# Mutating a minibinder against a VOC domain-containing protein

The target was a VOC domain-containing protein.

Target sequence: MNNVINWFEIPVADMDRAVAFYEPVMQVSLRRETMDCAELAVFPHQDPAPGGALAKFEGIAPSAQGAIIYLHTDHLAATLERVASAGGACVFGPLTLPNDIGTIALFTDSEGNRVGLHQPA

Starting binder sequence: SDNISYADRIFFERMLQMILIQLKKLKGGGKKKRKKLKKKAKKFFRKKIKNKSFLKFILKQLQ

Modelled complex:
Amino acid sequence: MNNVINWFEIPVADMDRAVAFYEPVMQVSLRRETMDCAELAVFPHQDPAPGGALAKFEGIAPSAQGAIIYLHTDHLAATLERVASAGGACVFGPLTLPNDIGTIALFTDSEGNRVGLHQPA
Amino acid sequence: SDNISYADRIFFERMLQMILIQLKKLKGGGKKKRKKLKKKAKKFFRKKIKNKSFLKFILKQLQ
């Protein structure tokens, strides 16, 4: 196993708002799990790919200056249109990378996080 | 099936971690609140985890 990431989390301040943003943007259904003050909304996943979630918990907060998670899309331009429709904004790209790596962009989500998108070639 | 994916194991372990952090914050100031949170947590995991050996592992951490 050479992968460094086993699990990712995108911090959220308002889980209802974040789910309403990410479900149409990524065209997925998130599995919401809540236990007292801990809330996770889990992205669809299939082994061996890493899984991840939107997370709301005391001590984590959205940030435009934190680590950047790049989410997969087959249709970057259409995904960015859905970002805009859901109230986010593209803040970098689209930029097509050399050597058939694909196209990337960055957007601001409903919570203020800076998140990446990657469309492989 | 009773098989649990790698990602689901990490999800449940993360949820457990969040609960243990809260239990630690309640230490010394709320024995009743700590007991109530433990009871809620055990109920949550028993409902959601079908794999018996993994459930046993999770519940042991809440003792």

All structures and outcomes below were computed with a structural model, so they are plausible predictions that no experiment has checked.

## 1. F11I+R14Y

In the binder's first helix, F11 lay against target W7, E33, L40 and V42, while R14 formed a salt bridge with target E9. The mutant ranked lower than the starting design, which remained the current lead. I11 kept the hydrophobic contacts but missed target E33, and Y14 hydrogen-bonded to target E9 and touched F57. Trading a charge pair for a neutral hydrogen bond may have been costly.

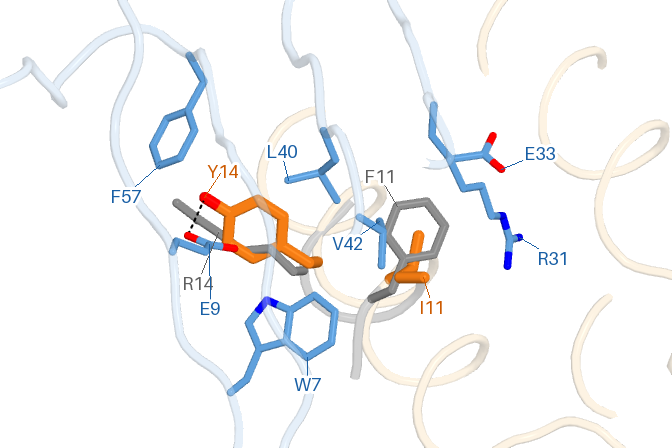
F11I+R14Y near target W7, E9, L40 and F57, with old side chains in gray, new ones in orange and target residues in blue. In every panel, a dashed line is a polar contact in that particular model; the text follows the consensus of the predictions, so the two can differ.

## 2. I10W+K40A

Binder I10 rested on target N6 and W7, and K40, in the second helix, touched target M35 and paired with D36. Predicted affinity decreased. W10 found no new partners despite its bulk, while A40 only grazed target M35. The missing salt bridge to D36 was the likelier cause.

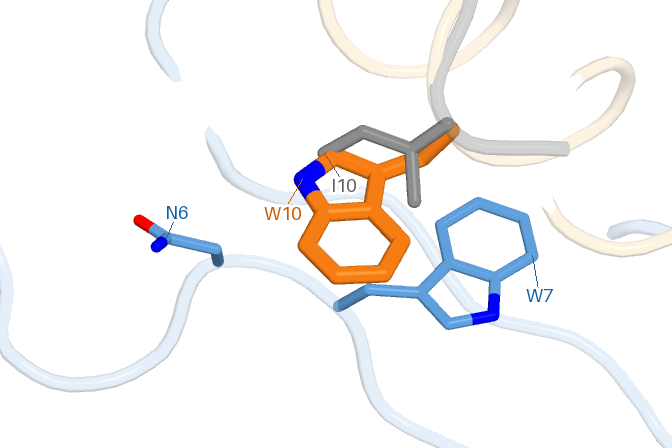
I10W beside target N6 and W7.

## 3. R14Y+Q22L

This mutant replaced binder R14, the partner of target E9, and Q22, which touched target C37 and hydrogen-bonded to E58. It ranked far lower than the current lead. The binder could not be placed reliably, leaving no new contacts to interpret. Losing two polar links from one helix may have left it poorly anchored.

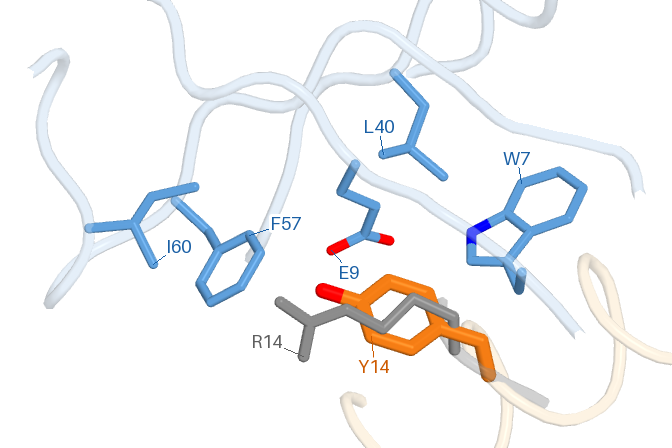
R14Y with target W7, E9, L40 and F57.

## 4. Y6K+F11A

Binder Y6 hydrogen-bonded to target N6 and had a backbone hydrogen bond with D47, while F11 covered target W7, E33, L40 and V42. The mutant was predicted to bind much more tightly and became the current lead, carrying both mutations forward.

K6 retained only the backbone bond, and A11 touched only target W7. However, binder F12 now reached target E33, and binder M15 reached target A38. Removing a bulky ring may have let the helix settle better against the target's strands, and lysine may have suited the acidic D47 nearby. Neither mutation could be credited alone.

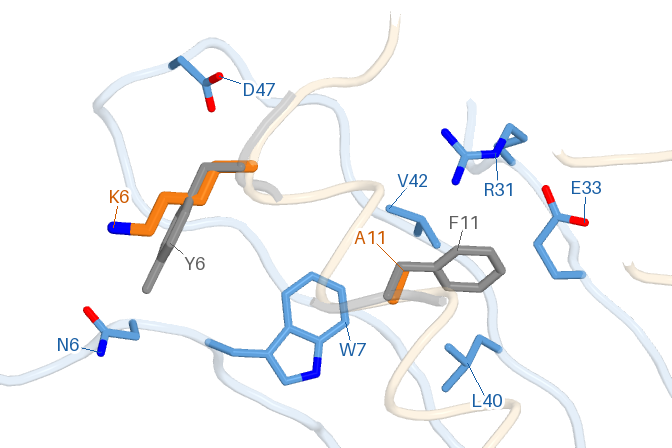
Y6K+F11A among target N6, W7, E33, L40, V42 and D47.

## 5. F12D+R14E

In the new lead, binder F12 leaned on target E33, and R14 touched target L40 as well as pairing with E9. Predicted affinity decreased sharply. D12 had no stable contact, E14 sat close to the negative charge of target E9, and binder M15 lost target L40. Adding two carboxylates opposite acidic residues probably introduced repulsion.

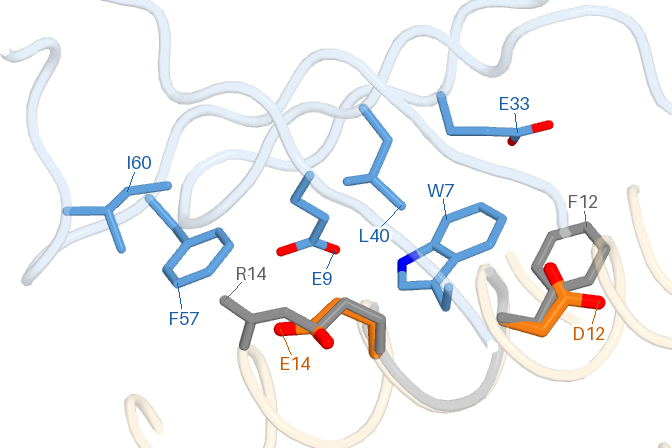
F12D+R14E near target E9, E33, L40 and F57.

## 6. A7G+D8S

Binder A7 touched target H45, while D8 formed a salt bridge with target R31 and a hydrogen bond with H45. The mutant ranked about level with the current lead and was not kept. G7 made only faint contacts, but S8 hydrogen-bonded to target R31 and, through the backbone, to H45. Binder S5 also gained a bond to H45, so these polar links may have offset the lost charge pair.

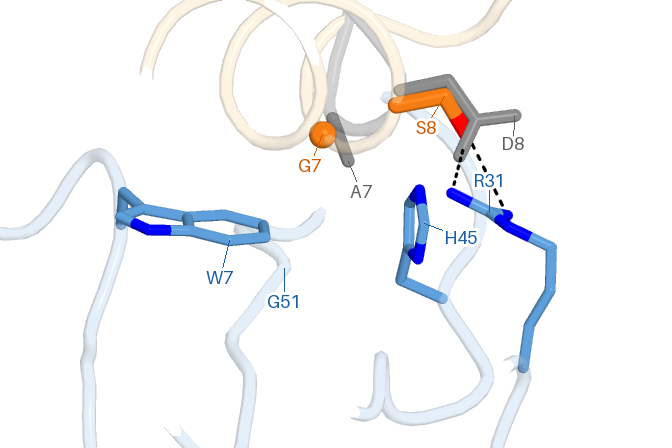
A7G+D8S beside target W7, R31 and H45.

## 7. Q22I+K40F

Binder Q22 lay against target C37, and K40 paired with target D36. With both made hydrophobic, the binder was predicted to bind much more weakly. I22 touched target C37 and F57, and F40 touched target M35, but the salt bridge disappeared and binder F12 left target E33. The added nonpolar contact apparently could not replace polar side chains beside these acidic loops.

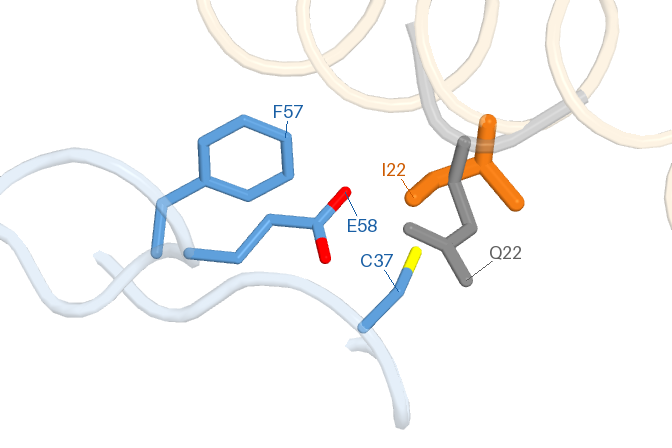
Q22I with target C37, F57 and E58.

## 8. A11M+R14E

Binder A11 touched only target W7, whereas R14 engaged target E9 and L40. This mutant ranked lower. M11 extended to target E33 and L40, but E14 faced the like charge of target E9, and binder F12 lost its contact with E33. Repulsion was a plausible cause, and it obscured any separate effect of enlarging position 11.

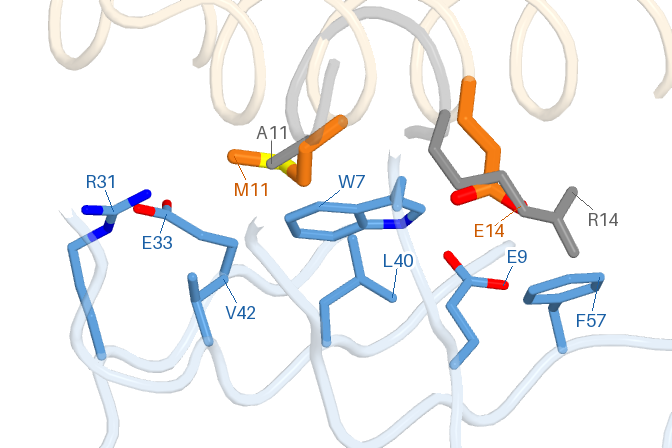
A11M+R14E near target W7, E9, E33 and L40.

## 9. D8E+F44Y

Binder D8 bonded with target R31 and H45, and F44, in the second helix, rested on target M35. Predicted affinity was essentially unchanged, and the current lead stayed. E8 preserved the salt bridge but approached the like charge of target E33. Y44 kept M35 and added a hydrogen bond to E33, so a small gain and a small penalty may have cancelled.

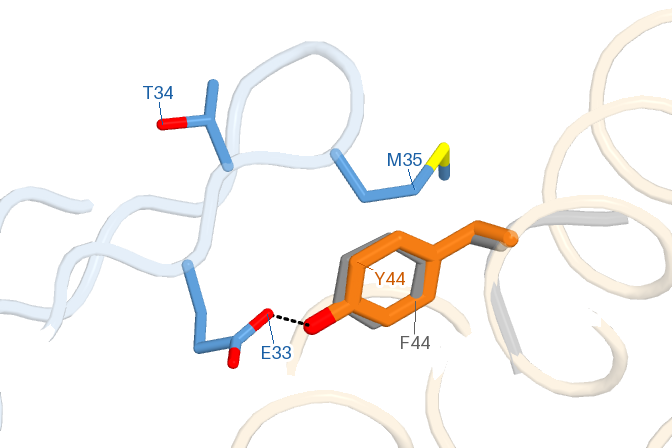
F44Y beside target E33, T34 and M35.

## 10. F12Y+F44Q

The two binder phenylalanines touched the same target strand, F12 at E33 and F44 at M35. The mutant was predicted to bind more weakly. Y12 added a hydrogen bond to target E33, and Q44 bonded to the backbone of target T34 while still touching M35. The new bonds perhaps failed to repay the loss of a broad aromatic surface against methionine.

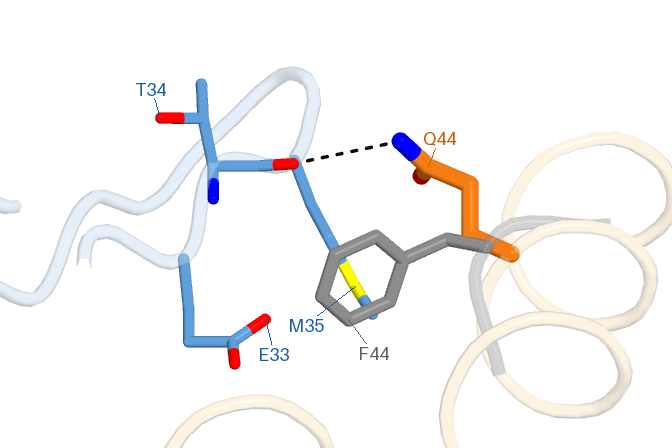
F44Q with target E33, T34 and M35.

## 11. R14Y+F44I

Here the mutations removed binder R14, which contacted target E9 and L40, and F44, which lay on target M35. The result ranked far lower, and its modelled position was too uncertain to assign contacts. Giving up a salt bridge on one helix and an aromatic contact on the other could have undermined both.

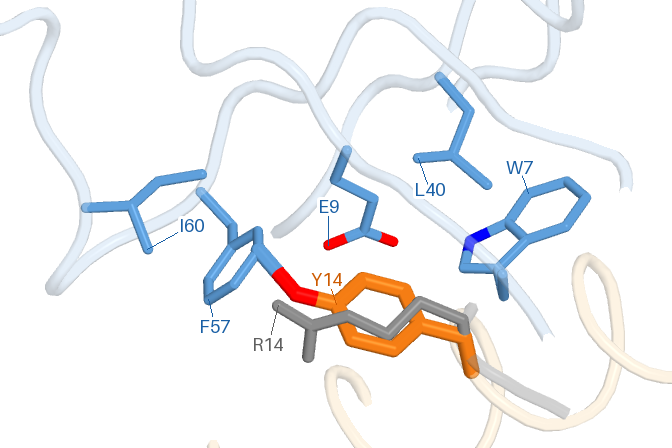
R14Y near target W7, E9, L40 and I60.

## 12. F12Y+F44W

Binder F12 and F44, resting on target E33 and M35 respectively, were changed again. Predicted affinity increased, and this mutant became the current lead with both mutations retained.

Y12 hydrogen-bonded to target E33. W44 spread across target E33, T34 and M35 and bonded to the T34 backbone, while binder L37 gained contact with target D36. Mutant 10 differed only in having glutamine at position 44, so tryptophan accounted for the gap between the two. Its indole probably helped by combining a hydrogen-bond donor with a large, flat surface. The contribution of Y12 itself remained unresolved.

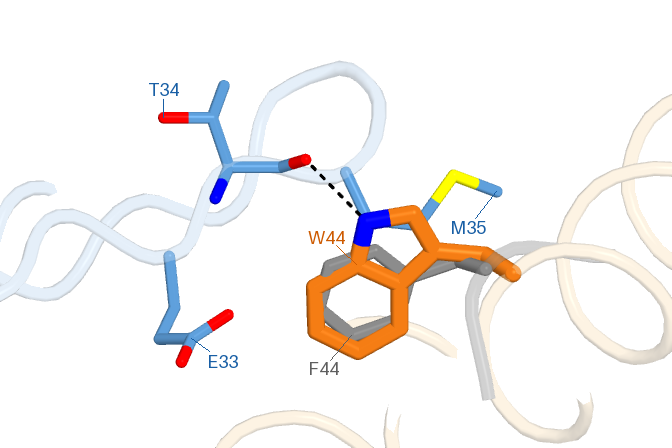
F44W alongside target E33, T34 and M35.

## 13. Y12K+M18F

Binder Y12 hydrogen-bonded to target E33, and M18 nestled among target A38, L40 and F57. The mutant was predicted to bind far more weakly. K12 formed a salt bridge with E33 but also approached the positive target R31. F18 touched target C37, A38 and F57 but missed L40, which binder R14 also lost. Charge repulsion, a rigid ring in a site suited to flexible methionine, or both could have been responsible.

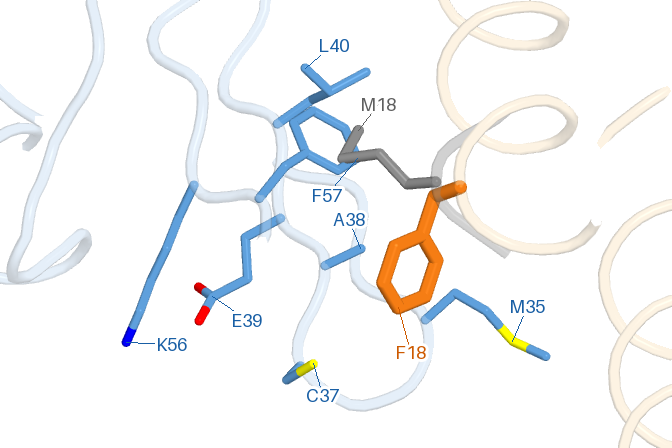
M18F among target C37, A38, L40 and F57.

## 14. K40R+S53E

Binder K40 touched target M35 and paired with D36, while S53, in the third helix, had no lasting contact with the target. The ranking hardly moved, and neither mutation was kept. R40 maintained the salt bridge without the M35 contact, and E53 found no partner. This suggested that positive charge mattered more than exact shape at position 40.

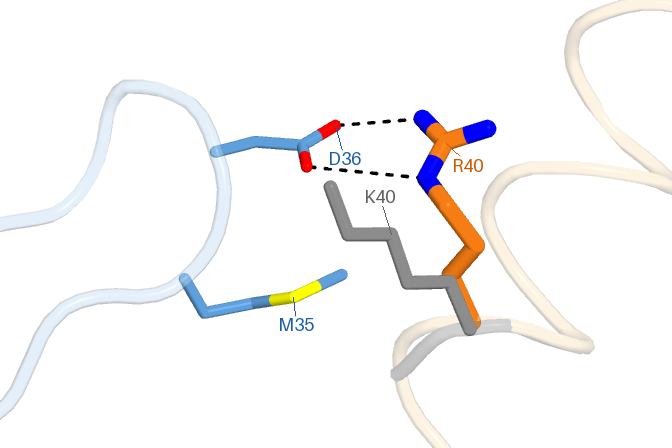
K40R beside target M35 and D36.

## 15. R14M+Q22R

Binder R14 contacted target E9 and L40, and Q22 touched target C37. Their replacement decreased predicted affinity. M14 touched only target W7, while R22 stayed on C37 without forming a salt bridge. Although the binder's net charge was preserved, the pairing with E9 was gone, which probably explained the decline.

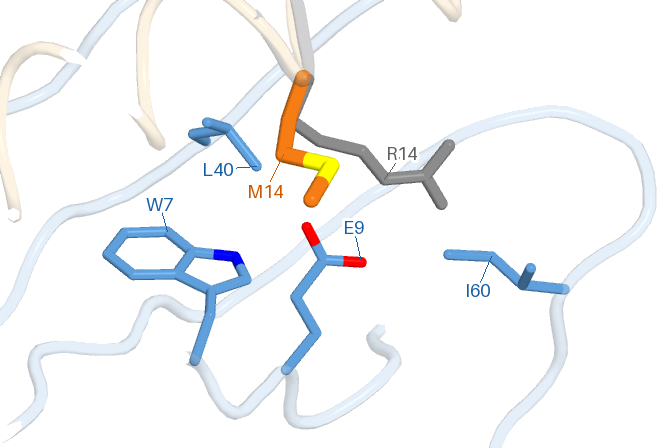
R14M with target W7, E9, L40 and I60.

## 16. S5Y+A41W

Both binder residues were only lightly engaged, S5 brushing target H45 and D47 from a loop, and A41 brushing target M35. The mutant ranked lower than the current lead. Both new rings made fuller contact with those partners, and W41 hydrogen-bonded to target D36. However, binder R14 lost target L40, and binder M15 lost target E33 and T34. Bulk at the edges may have shifted the central helix.

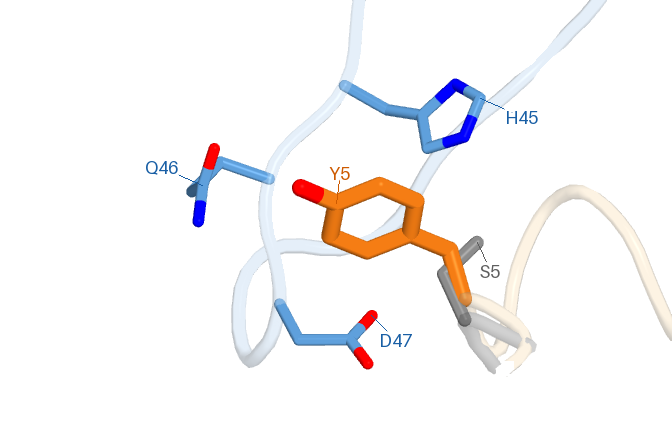
S5Y near target H45, Q46 and D47.

## 17. K6A+K40V

Binder K6 had a backbone hydrogen bond with target D47, and K40 engaged target M35 and D36. Without these lysines, the binder was predicted to bind more weakly. A6 merely skimmed D47, V40 scarcely reached M35, and binder R14 and M15 each lost some packing. Removing positive charge beside two target aspartates was a reasonable explanation.

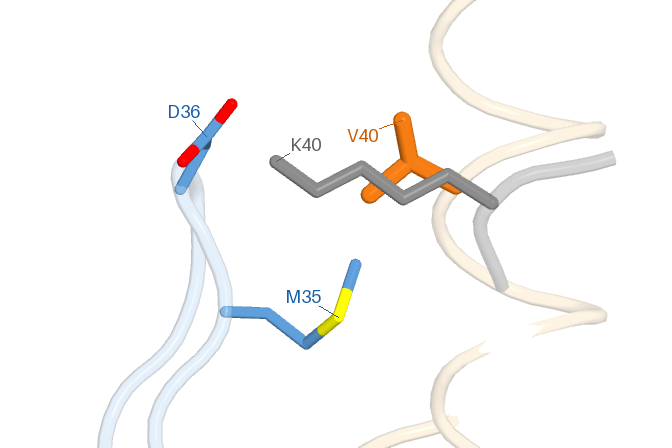
K40V with target M35 and D36.

## 18. S5N+I10K

Binder S5 sat loosely by target H45 and D47, and I10 lay on target W7. Predicted affinity stayed about the same, leaving the current lead in place. N5 remained loosely engaged, and K10 still touched W7, although binder D8 lost its hydrogen bond to H45. The hydrocarbon stretch of lysine apparently stood in for isoleucine.

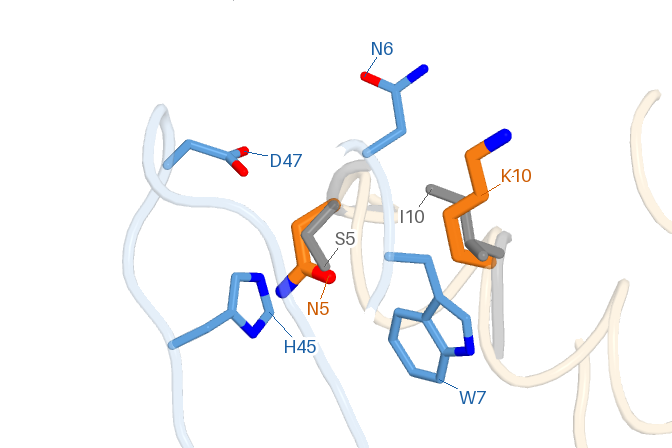
S5N+I10K near target N6, W7, H45 and D47.

## 19. R14G+M18F

Binder R14 held target E9 and L40, and M18, one helical turn away, touched target A38, L40 and F57. This mutant ranked far lower. G14 made no stable contact, F18 kept only F57, and binder I21 lost its own contact with F57. The missing salt bridge and reduced packing probably both contributed, and glycine may also have destabilized the helix.

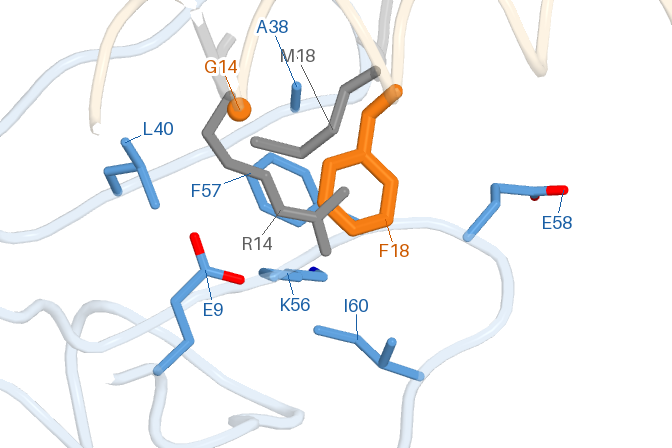
R14G+M18F among target E9, A38, L40 and F57.

## The final design

Mutant 12 was the best design overall. It carried Y6K+F11A+F12Y+F44W and ranked far higher than the starting binder, with a confidently predicted interface.

Final binder sequence: SDNISKADRIAYERMLQMILIQLKKLKGGGKKKRKKLKKKAKKWFRKKIKNKSFLKFILKQLQ

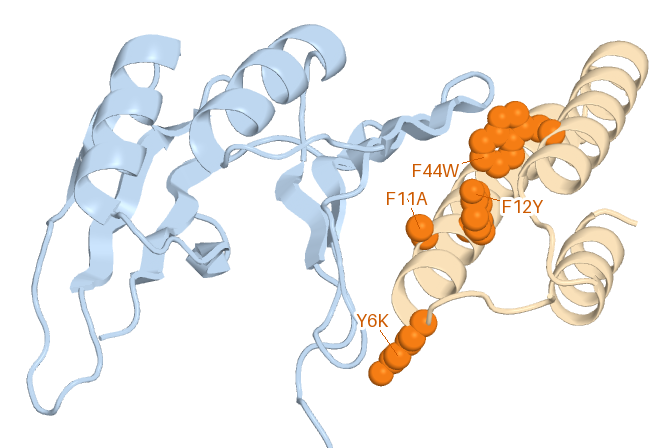
The final complex, with the target in pale blue, the binder in pale orange and side chains that differ from the start as orange spheres.

## What this target wants from a binder

The predictions favored a hydrophobic center surrounded by matched charges, although paired mutations made most single-position preferences inferences. Binder M15, M18, I19 and I21 covered the patch formed by target M35, A38, L40 and F57. The favored arrangement had a small alanine at binder position 11 together with K6, and tryptophan at 44 along target E33 to M35 together with Y12.

Among the charges, the predictions favored arginine at binder position 14, opposite target E9, and lysine or arginine at 40, opposite target D36. Every mutant that removed either positive charge ranked lower. Binder K25 and K48 also paired with target E58 and E33 but were never varied. Binder position 8 tolerated aspartate, glutamate or serine facing target R31, and position 10 tolerated lysine.

The predictions argued against acidic residues at binder positions 12 and 14, phenylalanine at 18, replacing Q22, and adding large rings at 5 and 41 together. Extra contacts alone did not ensure a higher rank, particularly when existing packing or a salt bridge was lost in exchange.